# Mutations at the interface of a minibinder and a bacterial truncated hemoglobin

The binder covered a broad, mostly helical surface of a bacterial group 1 truncated hemoglobin, rich in aromatic and aliphatic side chains and bordered by more polar loops. The starting minibinder had 68 residues in three helices, the third making most of the contacts.

Target sequence: MSSLFERIGGKPAVEAAVDLFYEKVLADNRIKHFFEGVDMKRQANHQKMFLTYAFGGAPNYPGKSMRQAHQRLVDDLGLTDEHFDAVIENLGATLKELGVADDRIGEAAAIAESTRNDVLCR

Starting binder sequence: QEEELSVEEQLEIFREAFRSTGASEENFQRFAEEIRRDPGITEKEVILLQRLFDLLYRVLRYLFDNSQ

The predicted pose of the binder on its target:
């Protein structure tokens, strides 16, 4: 039995989610300034590639912390809890527009919440 | 003032993030070839990619693997 990712075309599903998510983030006055000076077409394309090839691995929810992967860069974005809340709201809106049921969006929000401290680098 | 990372700096950073997902070295090499075709990412762009990747990967992996 194939995963839903495989059944809905895998790469196109990732591409739709990334494009729509970035569209919403860029329209959100609370957080769009973090993307000033960024080539958003290039950013979105790299994110799609990154996710697509990462999905080629085994499902791995308890793998190494992404925080460990980030320790090499000097990081001074200034993200706050309010900014992260806005990001989660935009992710939820993305999933809803893609047809994800509300109870599944609630599950996704709980998963996203678990990344809060890593995304905020604290 | 934007600073561009060299392709090798980009790949080293992405290798570590990529391997945290459990993906194979072979999949990383396919990714690396795509990056070599389309480099030109700044340090800020890498930071944003990595921060949002963690969030997006965890959420999308969950939804796609656990959907009906």

All structures, and all verdicts on whether binding rose, fell or held steady, came from computation rather than measurement. Each mutant was built on and compared with the reference, the best design up to that point. Mutations always refer to the binder.

## 1. L56D and Y62V

This pair in helix 3 sharply decreased predicted affinity. Binder L56 had lain against target F21, Q47 and L51; aspartate hydrogen-bonded to Q47 but lost F21. Valine at 62 gave up the tyrosine's hydrogen bond to target E107, though it bonded to the backbone-accessible site at target R104 through its own main chain. Placing a charge among hydrophobic residues was probably costly, but the two effects could not be separated.

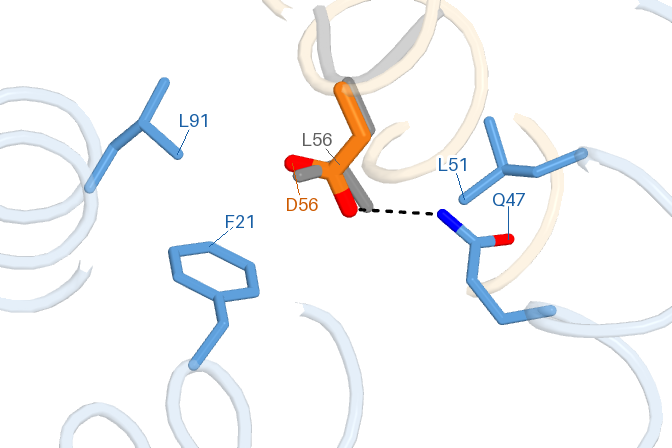
L56D beside target F21, Q47, L51 and L91, with the old side chain gray, the new one orange and target residues blue, as in all close-ups. Dashes in these pictures mark polar contacts in a single prediction; the discussion ignores those that don't recur across predictions.

## 2. V46I and Y57M

The predicted effect of V46I with Y57M was negative. Position 46 had no stable target contact in either form. Methionine kept the tyrosine's contacts with target L51, A54 and F55 and added Y61. A flexible chain may have filled this site less well than a ring, although the contacts alone did not explain the decline.

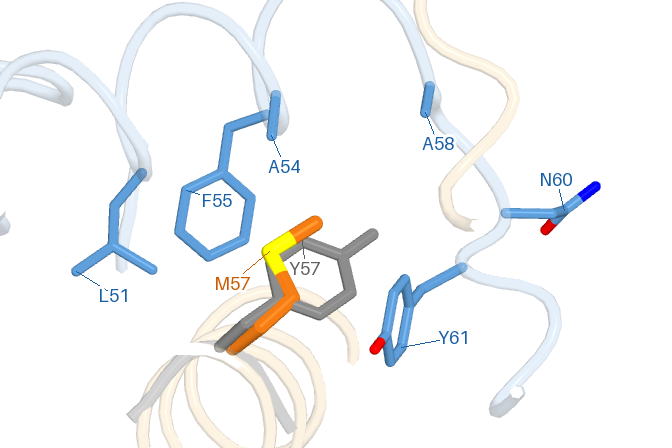
Y57M with target L51, A54, F55 and Y61.

## 3. L60F and N66D

L60F and N66D left predicted affinity essentially unchanged, and the reference stayed. Phenylalanine retained the leucine's contacts with target A17 and F55 and also reached L51, suggesting room for a larger hydrophobic group. Binder residue 66 only grazed target R104, even when negatively charged.

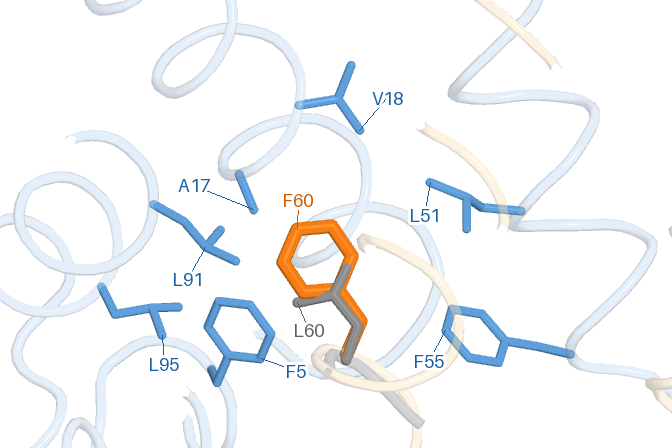
L60F among target F5, A17, L51 and F55.

## 4. F31L, F53L, L55Y and Y57F

Together these mutations were expected to hurt badly. Binder L31 kept the same partners, L53 exchanged target A54 for Q47, and F57 added target Y61. Tyrosine at 55 left target L91 and met F84, V87 and V119, possibly because it did not fit the leucine's space. Several hydrogen bonds elsewhere also disappeared, and no single mutation could be blamed.

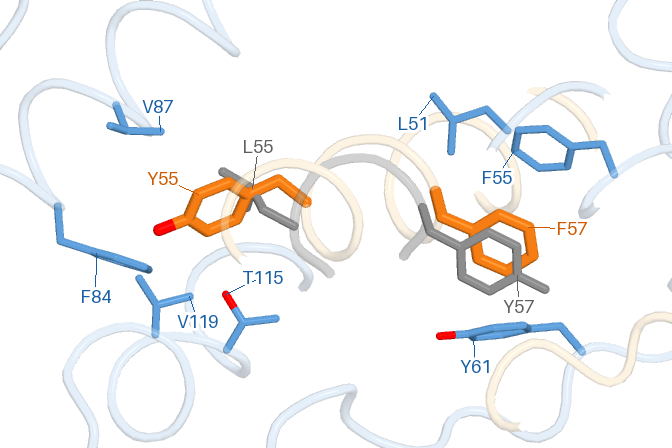
L55Y and Y57F with target L51, F55, Y61, F84, V87 and V119.

## 5. D38W, E45H, R51N and Y57L

Predicted affinity fell steeply with this set, and the mutant could not be placed reliably on the target. In the reference, binder D38 formed a salt bridge with target R42, while E45 and R51 hydrogen-bonded to the backbone of target D39 and V119, respectively. Removing those charged side chains, along with the ring at 57, may have cost several anchors at once.

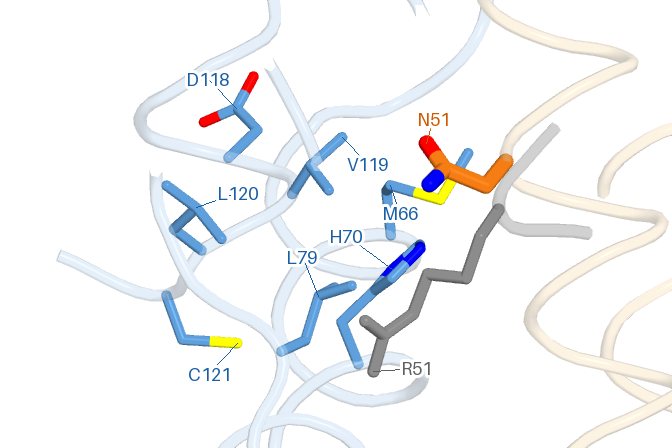
R51N near target H70, D118, V119 and C121.

## 6. G22L, L55F, L56Y and R61Q

This combination had a strongly negative predicted effect and yielded no dependable binding geometry. Rings replaced neighbouring leucines that had contacted target L91, A112, F21 and L51, plausibly crowding the core. Binder R61, which had hydrogen-bonded to the backbone of target F55 and G57, was also shortened. The loop glycine had made only marginal contact.

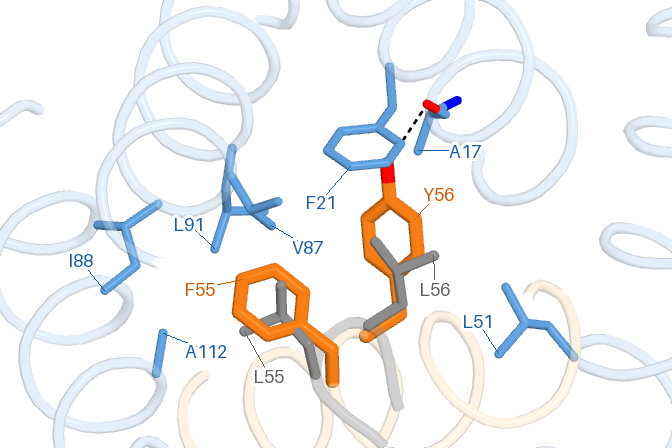
L56Y and L55F with target F21, L51, L91 and A112.

## 7. E2K, F14R, F18W and I35R

A large decrease in predicted affinity followed these mutations, and the binder's position became uncertain. Binder F14 and F18 had both rested on target F50, and I35 on target H46, whereas E2 had no lasting partner. Two arginines and a bulkier ring probably suited this nonpolar packing poorly and may have disturbed the binder's own fold.

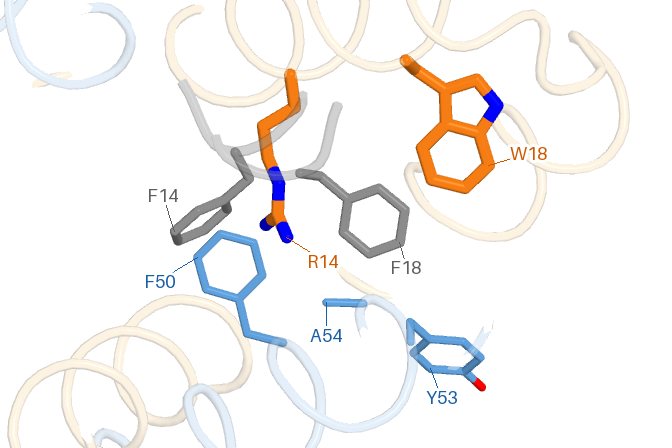
F14R and F18W, with the mutant overlaid on the earlier pose, beside target F50, Y53 and A54.

## 8. F18I and E45K

F18I with E45K was expected to hurt considerably. The binder shifted on the target. Isoleucine kept target F50 but lost Y53 and A54, and binder R30 and F31 also left target Y53. Lysine at 45 still touched target V38 but hydrogen-bonded to the backbone of E36 instead of D39. Either the smaller side chain or the charge reversal could have driven the shift.

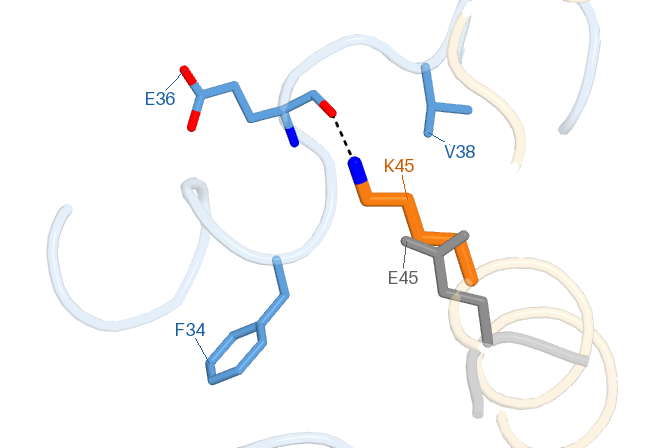
E45K near target F34, E36 and V38, with the old binder overlaid on the new pose.

## 9. F31Y and E45D

Predicted affinity decreased with these two conservative mutations. Tyrosine kept the phenylalanine's contacts with target M49, F50 and Y53, gaining no hydrogen bond to the target. Aspartate scarcely reached target V38 and lost the bond to the D39 backbone, suggesting that position 45 depended on length as well as charge.

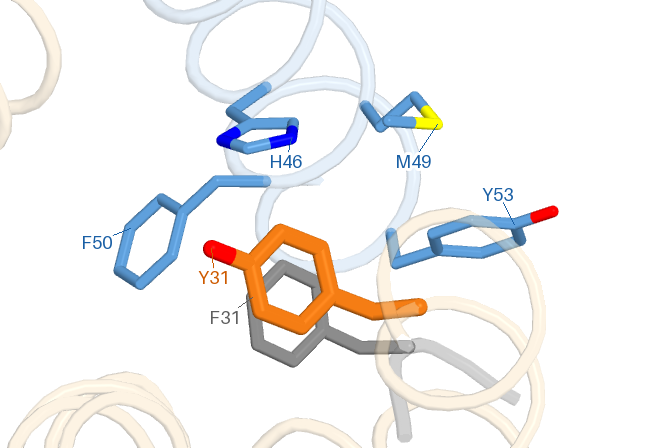
F31Y beside target H46, M49, F50 and Y53.

## 10. L60F and S67T

The predicted effect of L60F with S67T was neutral, so neither was carried forward. Phenylalanine added target F5, V14 and L51 to the leucine's partners, and threonine, near the binder's end, made contact with target E6. As in mutant 3, more extensive packing brought no predicted advantage.

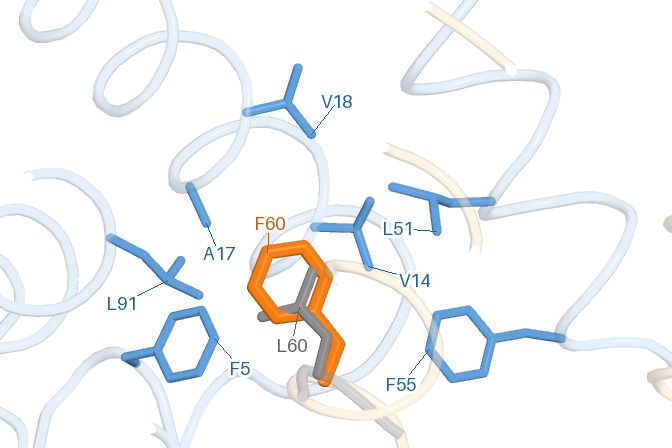
L60F among target F5, V14, A17, L51 and F55.

## 11. E45L and Q50I

These mutations were expected to hurt severely, and no reliable complex emerged. Leucine could not reproduce the glutamate's hydrogen bond to target D39. Binder Q50 had been linked to target H70 by a backbone hydrogen bond, which a branched isoleucine might have disturbed indirectly.

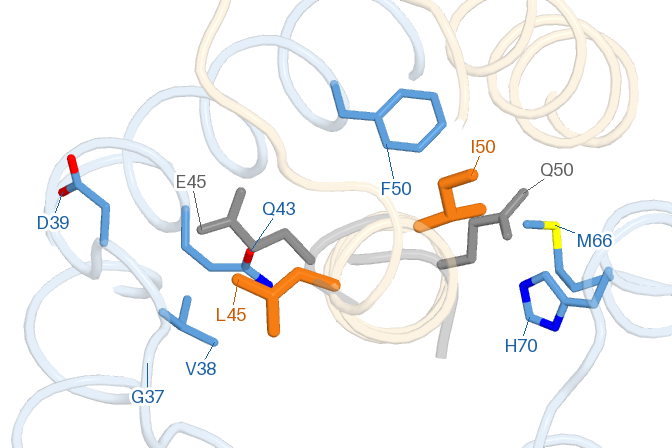
E45L and Q50I, with the mutant overlaid on the earlier pose, near target V38, D39, M66 and H70.

## 12. F53A and Y57F

Predicted affinity increased with F53A and Y57F, and this mutant became the reference. Alanine touched only target F50, giving up L51, A54 and M66. Phenylalanine at 57 kept target L51, A54 and F55 and added A58. The positions lay one helical turn apart, so shrinking one and removing a hydroxyl from the other may have eased their fit against a shared hydrophobic patch. Y57F had also appeared in mutant 4, in different company, and neither mutation was tested alone.

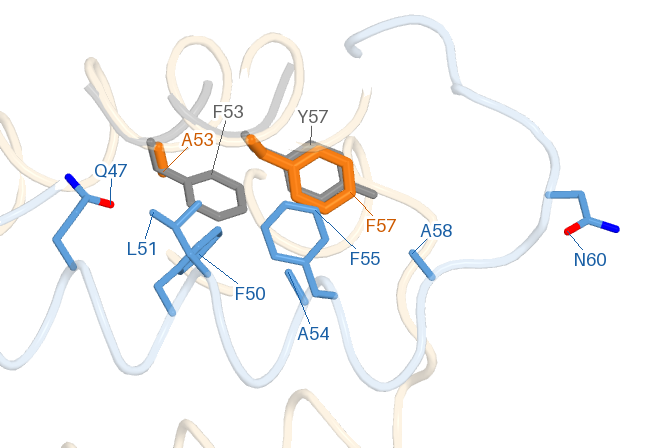
Y57F and F53A with target F50, L51, A54, F55 and A58.

## 13. Q1H and L48G

For Q1H with L48G, the predicted effect was strongly negative. Neither residue at position 1 engaged the target consistently. Binder L48 had nestled against target F34, F35 and L77, whereas glycine merely brushed Q43. L48G was the likelier cause, since glycine would both vacate this hydrophobic site and destabilize the helix.

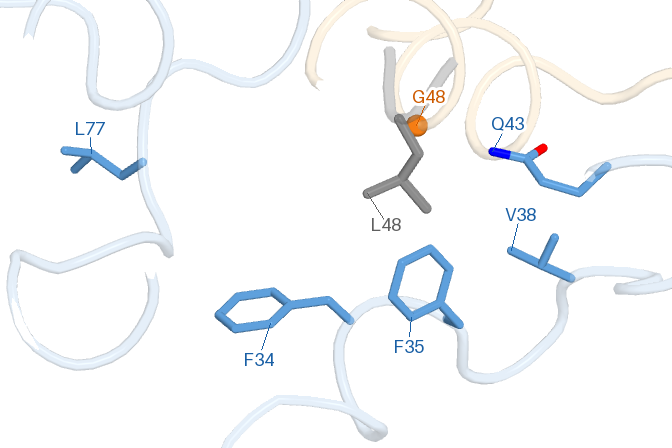
L48G with target F34, F35, Q43 and L77.

## 14. L48K, V59I, F64Y and N66I

This set greatly decreased predicted affinity and left the binding mode unresolved. Lysine brought a charge to the hydrophobic site at 48. Binder V59, against target L91, A108, I111 and A112, gained bulk, and F64, against target F5, G9, A13 and F55, gained a hydroxyl. N66 had been peripheral. Any of the first three could have disrupted packing.

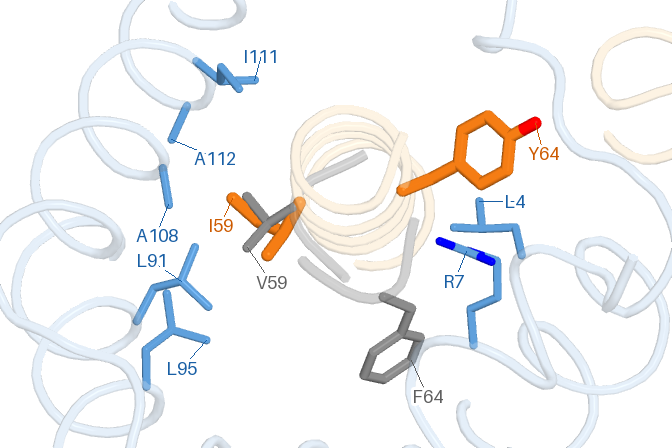
V59I and F64Y with target L4, R7, L91, A108, I111 and A112.

## 15. F31V, E34R, L60V and Y62N

These four mutations were expected to hurt substantially. Valine at 31 lost target M49 and F50, and valine at 60 lost target F5 and A17 while picking up I8. Asparagine at 62 lost the hydrogen bond to target E107. Arginine at 34 still touched target M49. Smaller side chains probably left several sites underfilled.

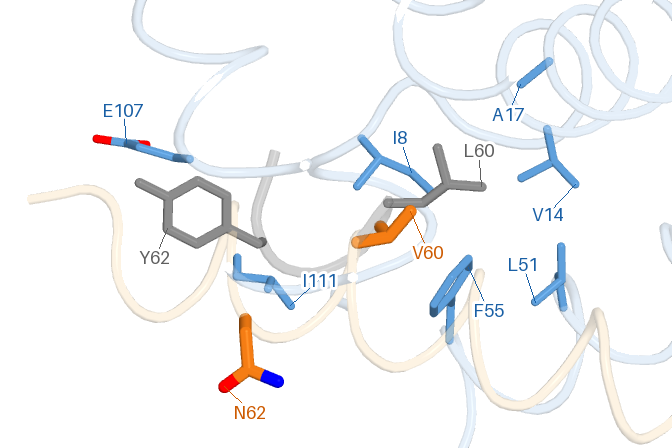
L60V and Y62N with target I8, A17, F55, E107 and I111.

## 16. N27Q, G40L, I41K and I47L

The predicted effect of this group was positive, and it became the reference. Glutamine kept the hydrogen bond to the target Y53 backbone and extended to G56 and G57. In the binder's loop, L40 lay against target R42 and H46, while K41 lost the isoleucine's contact with H46. Leucine at 47 added target L73 to L77. Broader packing at the margins may have outweighed the loss of binder E45's bond to target D39, but credit belonged to the set.

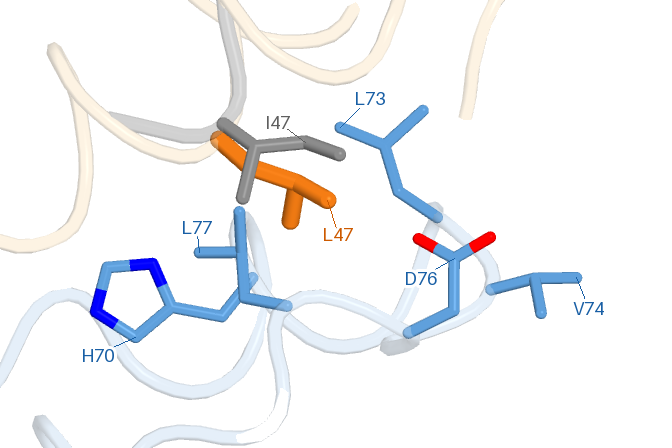
I47L beside target H70, L73, V74 and L77.

## 17. A17K, D38E, L49F and R58E

Predicted affinity decreased with these mutations, and the reference was retained. Binder R58 had formed a salt bridge with target D118; glutamate lost it, along with contacts to target Y61 and S65. E38 lost the salt bridge to target R42 and sat near the like-charged D39. K17 traded target M66 for A69, and F49 added target F50. Poorer charge pairing was a plausible explanation.

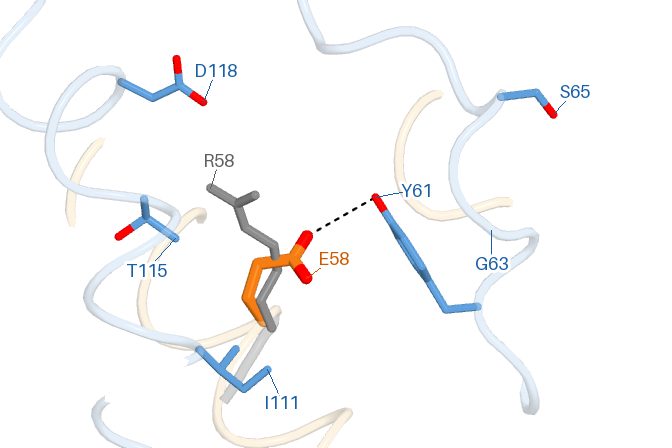
R58E with target Y61, S65, T115 and D118.

## The resulting design and the target's preferences

Mutant 16 was the best design overall. It carried N27Q, G40L, I41K, I47L, F53A and Y57F, and had a confidently modelled interface and much higher predicted affinity than the start.

Final binder sequence: QEEELSVEEQLEIFREAFRSTGASEEQFQRFAEEIRRDPLKTEKEVLLLQRLADLLFRVLRYLFDNSQ

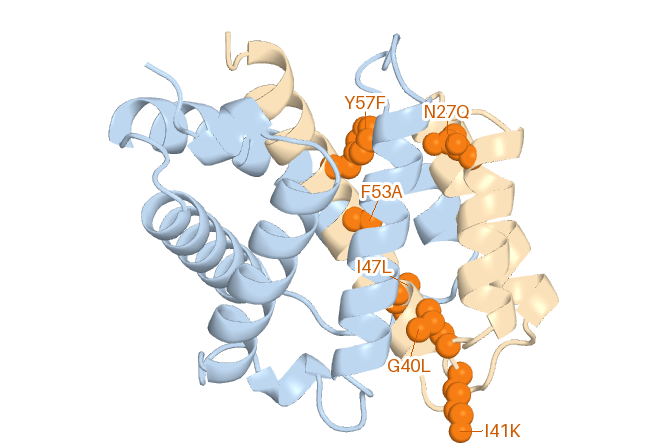
The whole final complex, with the target pale blue, the binder pale orange and side chains differing from the start as orange spheres.

Because mutations always came in groups, preferences at single positions remained inferences. The predictions favored a hydrophobic face on binder helix 3: leucines at 48, 55 and 56, and alanine at 53 paired with phenylalanine at 57. Position 60 accepted leucine or phenylalanine. Binder F14, F18 and F31 covered the patch around target F50, and Q27, L40 and L47 extended the margins.

Around this core, the predictions favored keeping binder D38 opposite target R42, R58 opposite target D118, Y62 opposite target E107, and glutamate at 45. They disfavored combinations that put charges into hydrophobic sites, rings at 55 or 56, or markedly smaller residues at 18, 31, 48, 60 or 62, and those that broke the salt bridges.